Mutating a nanobody against a DUF1858 protein

The target, a DUF1858 domain-containing protein from Calditrichota, had this sequence: MKKQYNSTKKGYTMKITANMLIEDIVEQFPETIRPMQEMGVQCMVCGEPVWGTLEEKVKEKGMDNLEEIVQRLNDVVKNKEHVTEKGI

The starting binder, a 124-residue nanobody, had this sequence: QVQLVESGGGLVQAGDSLRLACAASGITFSIAAMGWFRQAPGKEREYIARITALKGRAYYADSVKGRYTISRDNAKNTAYLQMNSLKPEDTANYYCAARALGAPVTPKNPFNYWGQGTQVTVSS

Structure prediction before any mutation:
Amino acid sequence: MKKQYNSTKKGYTMKITANMLIEDIVEQFPETIRPMQEMGVQCMVCGEPVWGTLEEKVKEKGMDNLEEIVQRLNDVVKNKEHVTEKGI
Amino acid sequence: QVQLVESGGGLVQAGDSLRLACAASGITFSIAAMGWFRQAPGKEREYIARITALKGRAYYADSVKGRYTISRDNAKNTAYLQMNSLKPEDTANYYCAARALGAPVTPKNPFNYWGQGTQVTVSS
């Protein structure tokens, strides 16, 4: 069963987009900090969110998988939206 | 229509303190990130401080860290900049800026809305 999208019952609403500031992403979804770091996206320096959008930071690192990164971050936050653990 | 109105600027002596205020209207303030910038004549606009929308975390440029404090009062739709130990090099026009949480921005323009500015002049 798909978990509910943010404000819509019929379809997917992406919570994170490439043109969002890193600061806004990490404030709304602090669970994205570790996945971003693991994917090589610099999101924090000395305990402060970096300046720039997700797209900008991905491009600064020479990465060409922006769409994959956006999708994975959205998967992280969807999994945090009350995935039921009642197995089977 | 979003409006940001700065106040509290003026002429002061080196070592003095000033408190700037930014009254916001036409925006849902509780989801707005707020910032302060300054521009001296002949120079580019300089980032000073920002405070986040949800958790109210404050961040500062190195040039003012330890001397300036940004804060917000969501009940009054107002952001503040407390400036202590002012120096002549702090002389500038000070601008309030705002961004709704999650709004698209460009790298050079991280805020969508800007005030008209308030002048701060620090004499020695």
């Amino acid at each position: 069963m798909k978990k509910q999208y943010n404000s819509t019952k019929k379809g997917y609403t992406m919570k994170i987009t490439a043109n969002m500031l890193i600061e806004d992403i990490v404030e709304q979804f602090p669970e994205t900090i570790r996945p971003m770091q693991e994917m090589g996206v610099q999101c924090m320096v000395c305990g402060e969110p970096v300046w720039g959008t997700l797209e900008e930071k991905v491009k600064e690192k020479g990465m060409d998988n922006l769409e994959e990164i956006v999708q994975r971050l959205n998967d992280v936050v969807k999994n945090k939206e009350h995935v039921t653990e009642k197995g089977i | 229509q979003v409006q940001l109105v700065e106040s509290g600027g003026g002429l002061v002596q080196a070592g003095d303190s000033l408190r700037l205020a930014c009254a916001a209207s036409g925006i849902t303030f509780s989801i707005a990130a707020m910032g302060w910038f300054r521009q001296a004549p002949g120079k580019e606009r300089e980032y000073i401080a920002r405070i986040t929308a949800l958790k109210g975390r404050a961040y500062y440029a190195d040039s003012v860290k330890g001397r300036y404090t940004i804060s917000r009062d969501n009940a009054k739709n107002t952001a503040y900049l407390q400036m202590n130990s002012l120096k002549p090099e702090d002389t500038a026009n000070y601008y309030c800026a705002a961004r709704a949480l999650g709004a698209p921005v460009t790298p050079k323009n991280p805020f969508n809305y800007w005030g008209q500015g308030t002048q701060v002049t620090v004499s020695s």

The site combined an acidic helical stretch of the target (E23, D24, E27, Q28) with loops bearing L21, E48, P49 and W51. In the binder's CDR2, R50 formed a salt bridge with E23, T52 and K55 hydrogen-bonded to E27, L54 lay against Q28, and Y59 rested on E48 and P49. From CDR3, R99 touched L21, while P110 and F111 joined framework Y47 against the target's W51.

Numbering is sequential along each chain, with no antibody scheme applied. All structures and changes in binding described here were predicted by computer, not measured. Each round mutated the binder and compared it with the reference, the best design up to that point.

Round 1 tried L101V in CDR3, and the calculation was indifferent to it. Neither leucine nor the shorter valine made steady contact with the target, so there was presumably little to gain or lose in this pose. The starting design remained the reference.

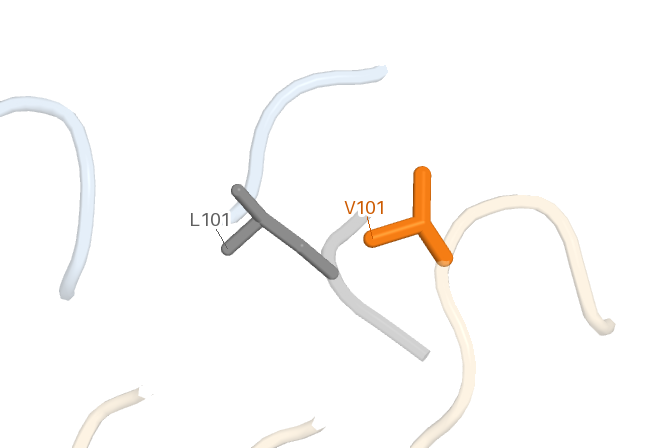
L101V, with no target residue near enough to draw; close-ups show old side chains in gray, new ones in orange and target residues in blue. Here and below, any dashes link polar atoms that lie close in one sampled model; some don't hold up in repeat predictions, and the text doesn't count them.

Round 2 combined R50L+R99F, which the calculation disfavored. R50 had paired with the target's E23, hydrogen-bonded to the P49 backbone and lain against W51, while R99 touched L21. The variant could not be placed reliably on the target. Removing two positive charges beside an acidic helix was a plausible cause, though their effects could not be separated.

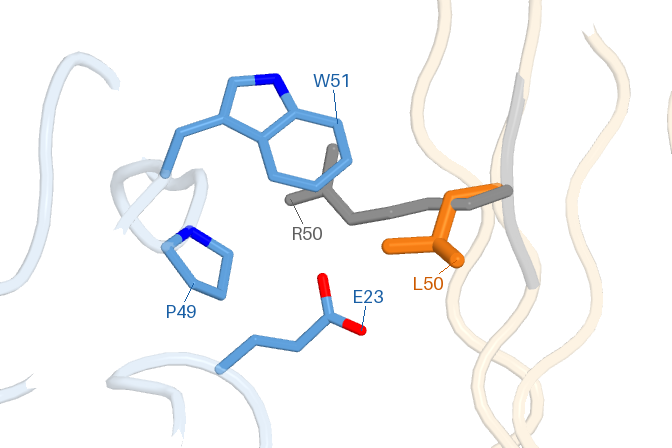
R50L laid onto the earlier pose, with target residues E23, P49 and W51.

In round 3, S30G in CDR1 was neither favored nor disfavored. The serine had no lasting contact with the target, nor did the glycine, and the reference stayed as it was.

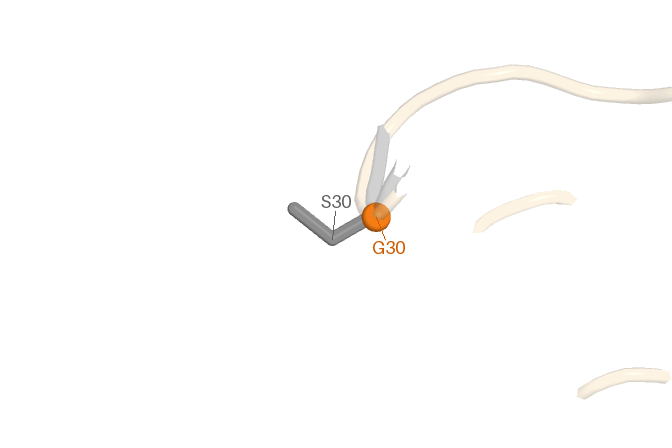
S30G, with no target residue close enough to be drawn.

K55P+L101M, in round 4, was disfavored. K55 had leaned on the target's E27 and hydrogen-bonded to it through its own backbone, whereas L101 had no steady partner. No trustworthy pose emerged for the variant. Proline lacks a backbone NH and restricts loop shape, making it the likelier culprit, but it was not tested alone.

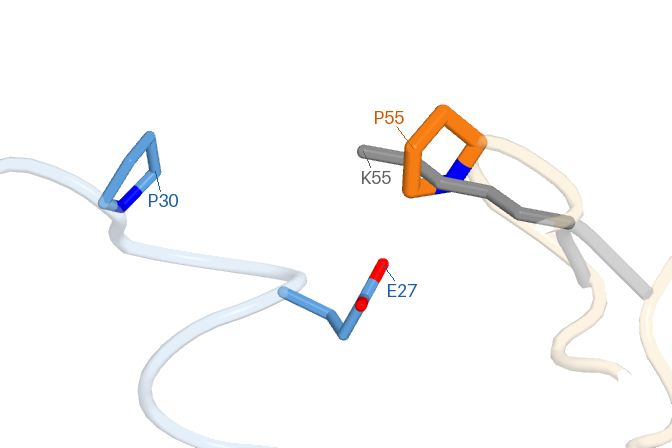
K55P beside target residues E27 and P30.

Round 5 brought R50S+Y59F, both in CDR2, and the calculation disfavored the pair, leaving its placement uncertain. Serine was too short and uncharged to replace the R50 salt bridge to the target's E23. Phenylalanine retained the ring that Y59 had laid on E48 and P49, but lacked its hydroxyl. Both variants without R50 had now fared worse, suggesting that the arginine mattered, although each carried a second mutation.

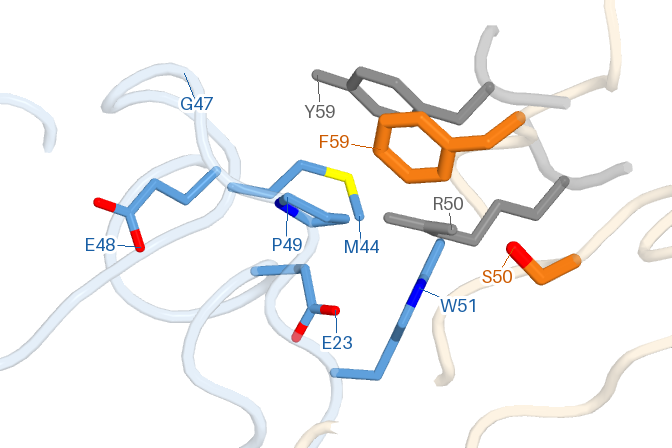
R50S+Y59F with target residues E23, M44, G47, E48, P49 and W51.

Round 6 made N109Q in CDR3, which was strongly favored and became the reference. Neither amide side chain touched the target steadily, yet the pose shifted. The binder's R57 gained a salt bridge and Y59 a hydrogen bond, both to the target's E48, and V105 formed a backbone-to-backbone hydrogen bond with N19. In exchange, Y47 left W51, R50 lost its bond to the P49 backbone, and T52 stopped packing against E27. The benefit appeared to be indirect, and the contacts did not reveal how one extra methylene moved the binder.

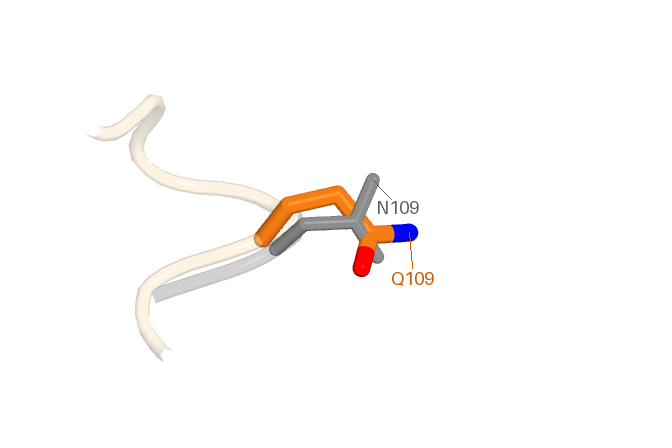
N109Q, with no target residue within drawing range.

In round 7, L101F+V105A in CDR3 was strongly disfavored. In the shifted pose, L101 lay against the target's D24 and Q28, and V105 rested on L21 while bonding to the N19 backbone. The variant had no dependable pose. A bulky ring may have crowded the helix, or alanine may have covered too little of the hydrophobic L21.

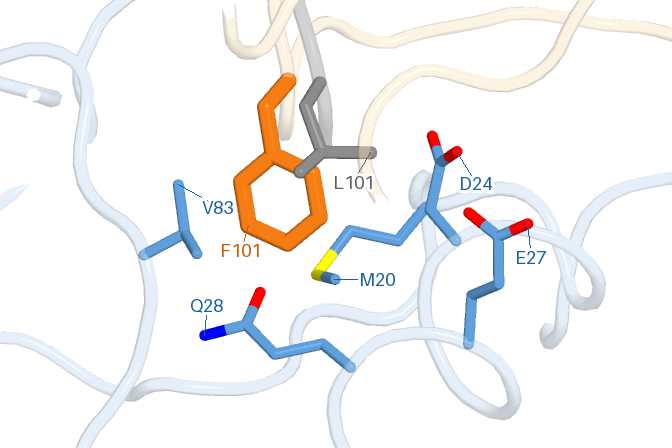
L101F among target residues M20, D24, E27, Q28 and V83.

Round 8 paired L54T+V105F, and the calculation strongly disfavored it. L54 had made a backbone hydrogen bond to the target's E27 and nestled against E27 and V83. The binder now docked differently, with T54 hydrogen-bonding to D24 and touching Q28. F105 lay on G52 and E56, away from the valine's partners N19 and L21. The new contacts apparently did not make up for those given up.

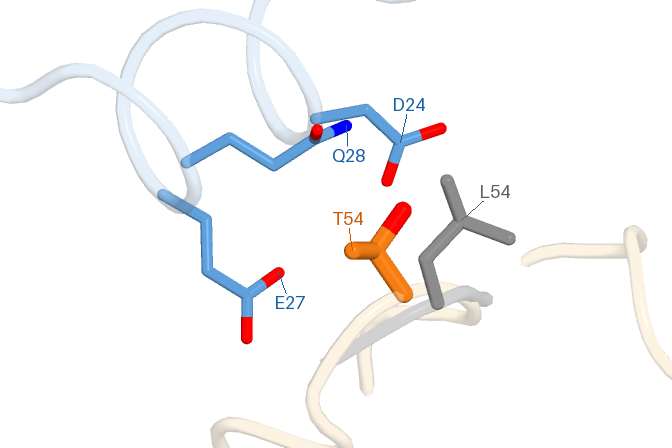
L54T with target residues D24, E27 and Q28.

A32T+A100V followed in round 9 and was disfavored. Position 32 in CDR1 had no steady target contact before or after, and V100 in CDR3 lost alanine's faint touch on the target's D24. The pose shifted, restoring starting contacts such as Y47 on W51 and R50 with the P49 backbone. However, R57 and Y59 lost their bonds to E48, and L101 left Q28. This partial reversal of round 6 supported the idea that engaging E48 was valuable.

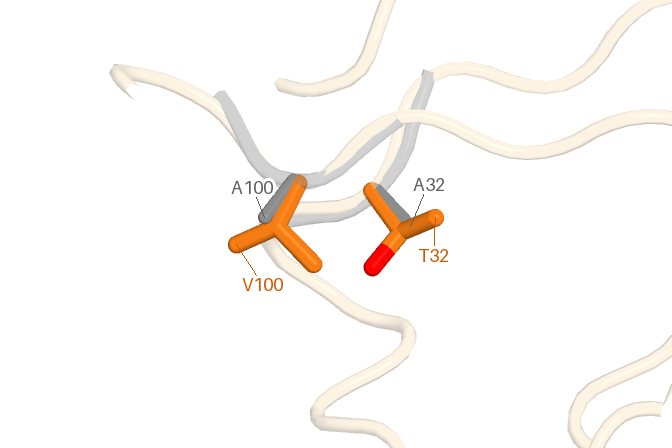
A32T+A100V, with no target residue near enough to show.

Round 10 introduced I31L+P104E, which the calculation favored, making it the reference. In CDR3, P104 had simply rested on the target's N19. Glutamate kept that contact and reached T17, whose hydroxyl made a natural hydrogen-bond partner for a carboxylate. The binder's R57 also gained a bond to the G47 backbone. In CDR1, I31 had grazed V83, T84 and E85, while L31 showed no steady contact. The contacts pointed to E104, but neither mutation was isolated.

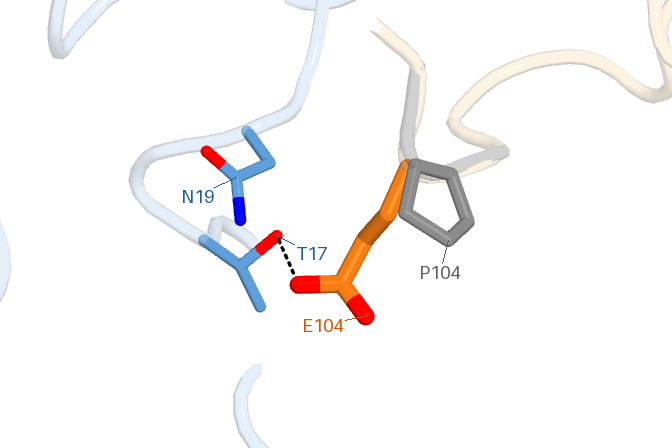
P104E with target residues T17 and N19.

In round 11, T52K+L54K in CDR2 was strongly disfavored, and no reliable complex was predicted. T52 had hydrogen-bonded to the target's E27, and L54 had both packed against that residue and bonded to it through the backbone. Lysines might seem well suited to an acidic helix, but these long, charged chains may have been hard to fit where the loop sat so close.

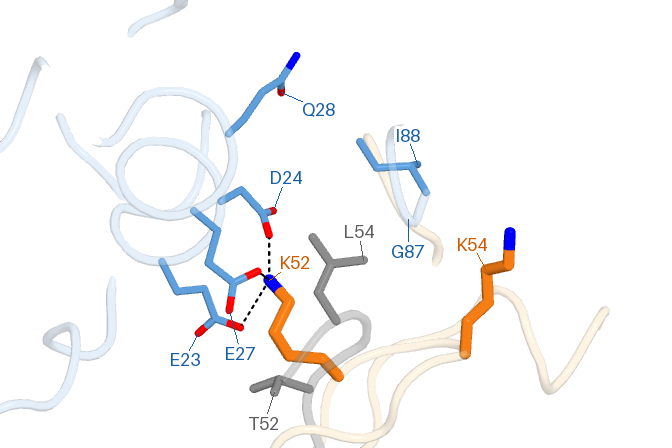
T52K+L54K with target residues E23, D24, E27, Q28, G87 and I88.

Round 12 tested A100R+N112H in CDR3; it was favored and took over as the reference. A100 had only brushed the target's D24, whereas arginine stretched to E85, lay against it and formed a salt bridge. Position 112 had no steady contact as either residue. Length and positive charge, both missing from the valine of round 9, probably helped at position 100, though a contribution from H112 could not be excluded.

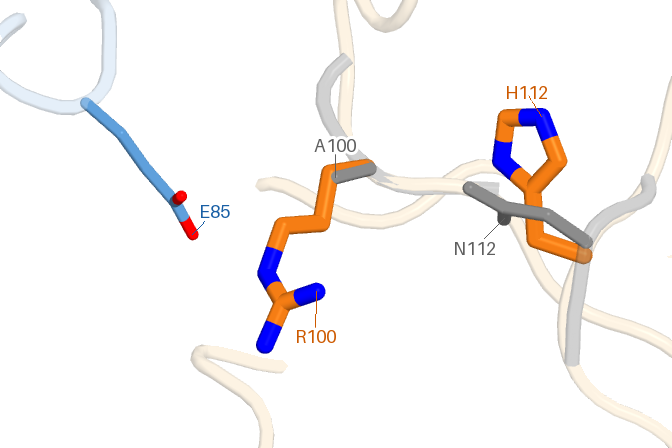
A100R+N112H with target residue E85.

The calculation met L54Y+G102I, in round 13, with strong disfavor and gave no credible pose. L54 had fitted against the target's E27 and V83, and G102 in CDR3 had made a backbone hydrogen bond to D24. Tyrosine may have been too large for the leucine's space, and isoleucine may have obstructed the close approach that glycine allowed.

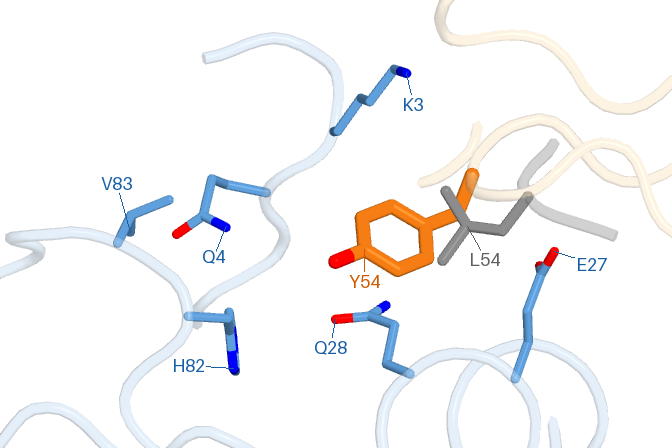
L54Y with target residues K3, Q4, E27, Q28, H82 and V83.

Round 14 made L101I, which left the prediction about level. Isoleucine lay against the target's D24 and Q28 as leucine had. In CDR2, A53 lost its backbone bond to E27, while L54, K55 and R57 gained packing against Q28, E27 and P49, respectively. Position 101 seemed to tolerate an aliphatic residue of equal size, and the reference was kept.

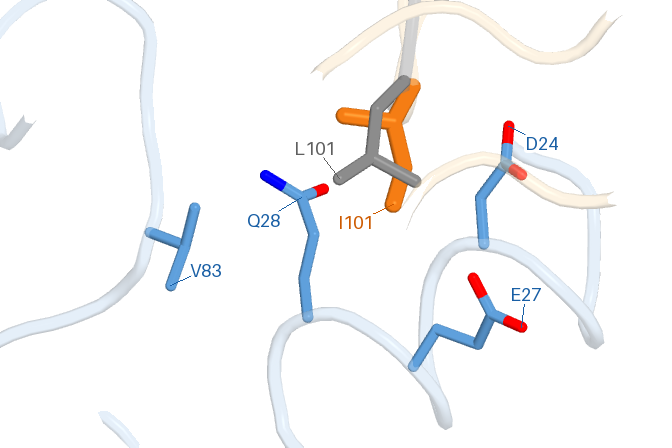
L101I with target residues D24, E27, Q28 and V83.

Round 15 tried A53L+L54I, which was strongly disfavored. Both original residues had hydrogen-bonded to the target's E27 through their backbones, and both bonds disappeared. L53 scarcely reached E27, and I54 lay on E27 and Q28 without touching V83. The binder's R57 also lost its bond to the G47 backbone. Extra packing by T52 and Y59 did not appear to compensate, suggesting that the precise shape of CDR2 mattered more than added hydrophobic bulk.

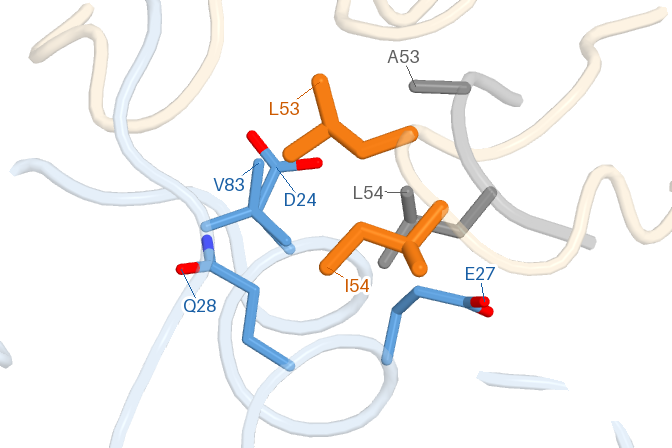
A53L+L54I with target residues D24, E27, Q28 and V83.

In round 16, T52K+P110T was strongly disfavored. K52 replaced threonine's hydrogen bond to the target's E27 with a salt bridge and touched E23, while T110 in CDR3 stayed on W51 as proline had. Elsewhere, A53 lost its backbone bond to E27, L54 left V83, and R57 lost its bond to G47. As in round 11, lysine may have unsettled CDR2, although losing the rigid proline could also have contributed.

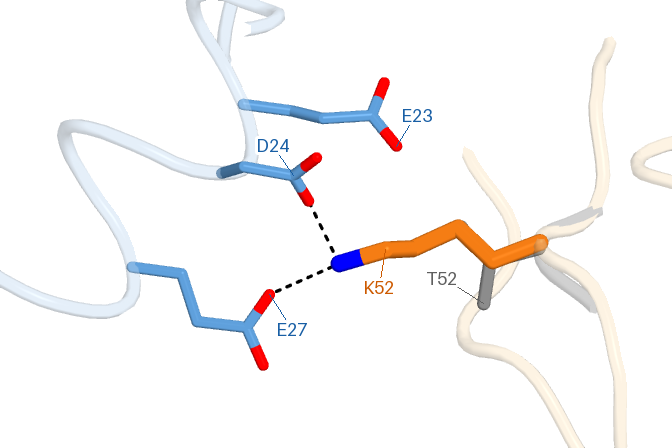
T52K with target residues E23, D24 and E27.

The best design overall came from round 12 and carried I31L+A100R+P104E+N109Q+N112H. The calculation strongly favored it over the start and predicted its interface with confidence. Its sequence was: QVQLVESGGGLVQAGDSLRLACAASGITFSLAAMGWFRQAPGKEREYIARITALKGRAYYADSVKGRYTISRDNAKNTAYLQMNSLKPEDTANYYCAARRLGAEVTPKQPFHYWGQGTQVTVSS

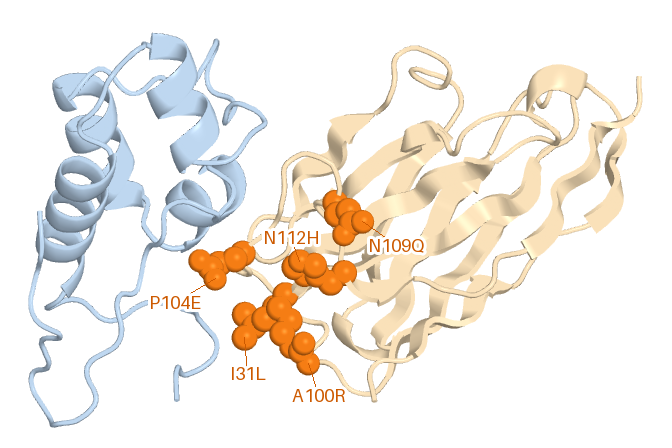
The final complex, with the target pale blue, the binder pale orange and side chains differing from the start as orange spheres.

Against this target, the predictions favored a binder that met the acidic residues with well-placed arginines: R50 at E23, R99 at E23 and D24, R57 at E48 and R100 at E85. They also favored a close-fitting CDR2 around the target's E27, with hydrogen bonds from the small T52 and the backbones of A53, L54 and K55, while Y59 bonded to E48.

Elsewhere, the preferred binder had leucine or isoleucine at 101 against the helix, glycine at 102 beside D24, and glutamate at 104 reaching T17. Compact nonpolar residues covered the remaining surface, with V105 on L21, P107 on E56, P110 on W51, and L54 on V83. In the final model, L31 also lay against V83 through E85. Glutamine was favored at 109 despite making no steady contact, apparently through its effect on the pose.

The predictions argued against replacing R50, L54 or V105, and against lysine at 52, proline at 55 or bulk at 53 and 102. Each of these was tested only with a second mutation, so the individual blame remained uncertain. Added positive charge was favored where it reached a free partner such as E85, and disfavored in the closely fitted loop at E27.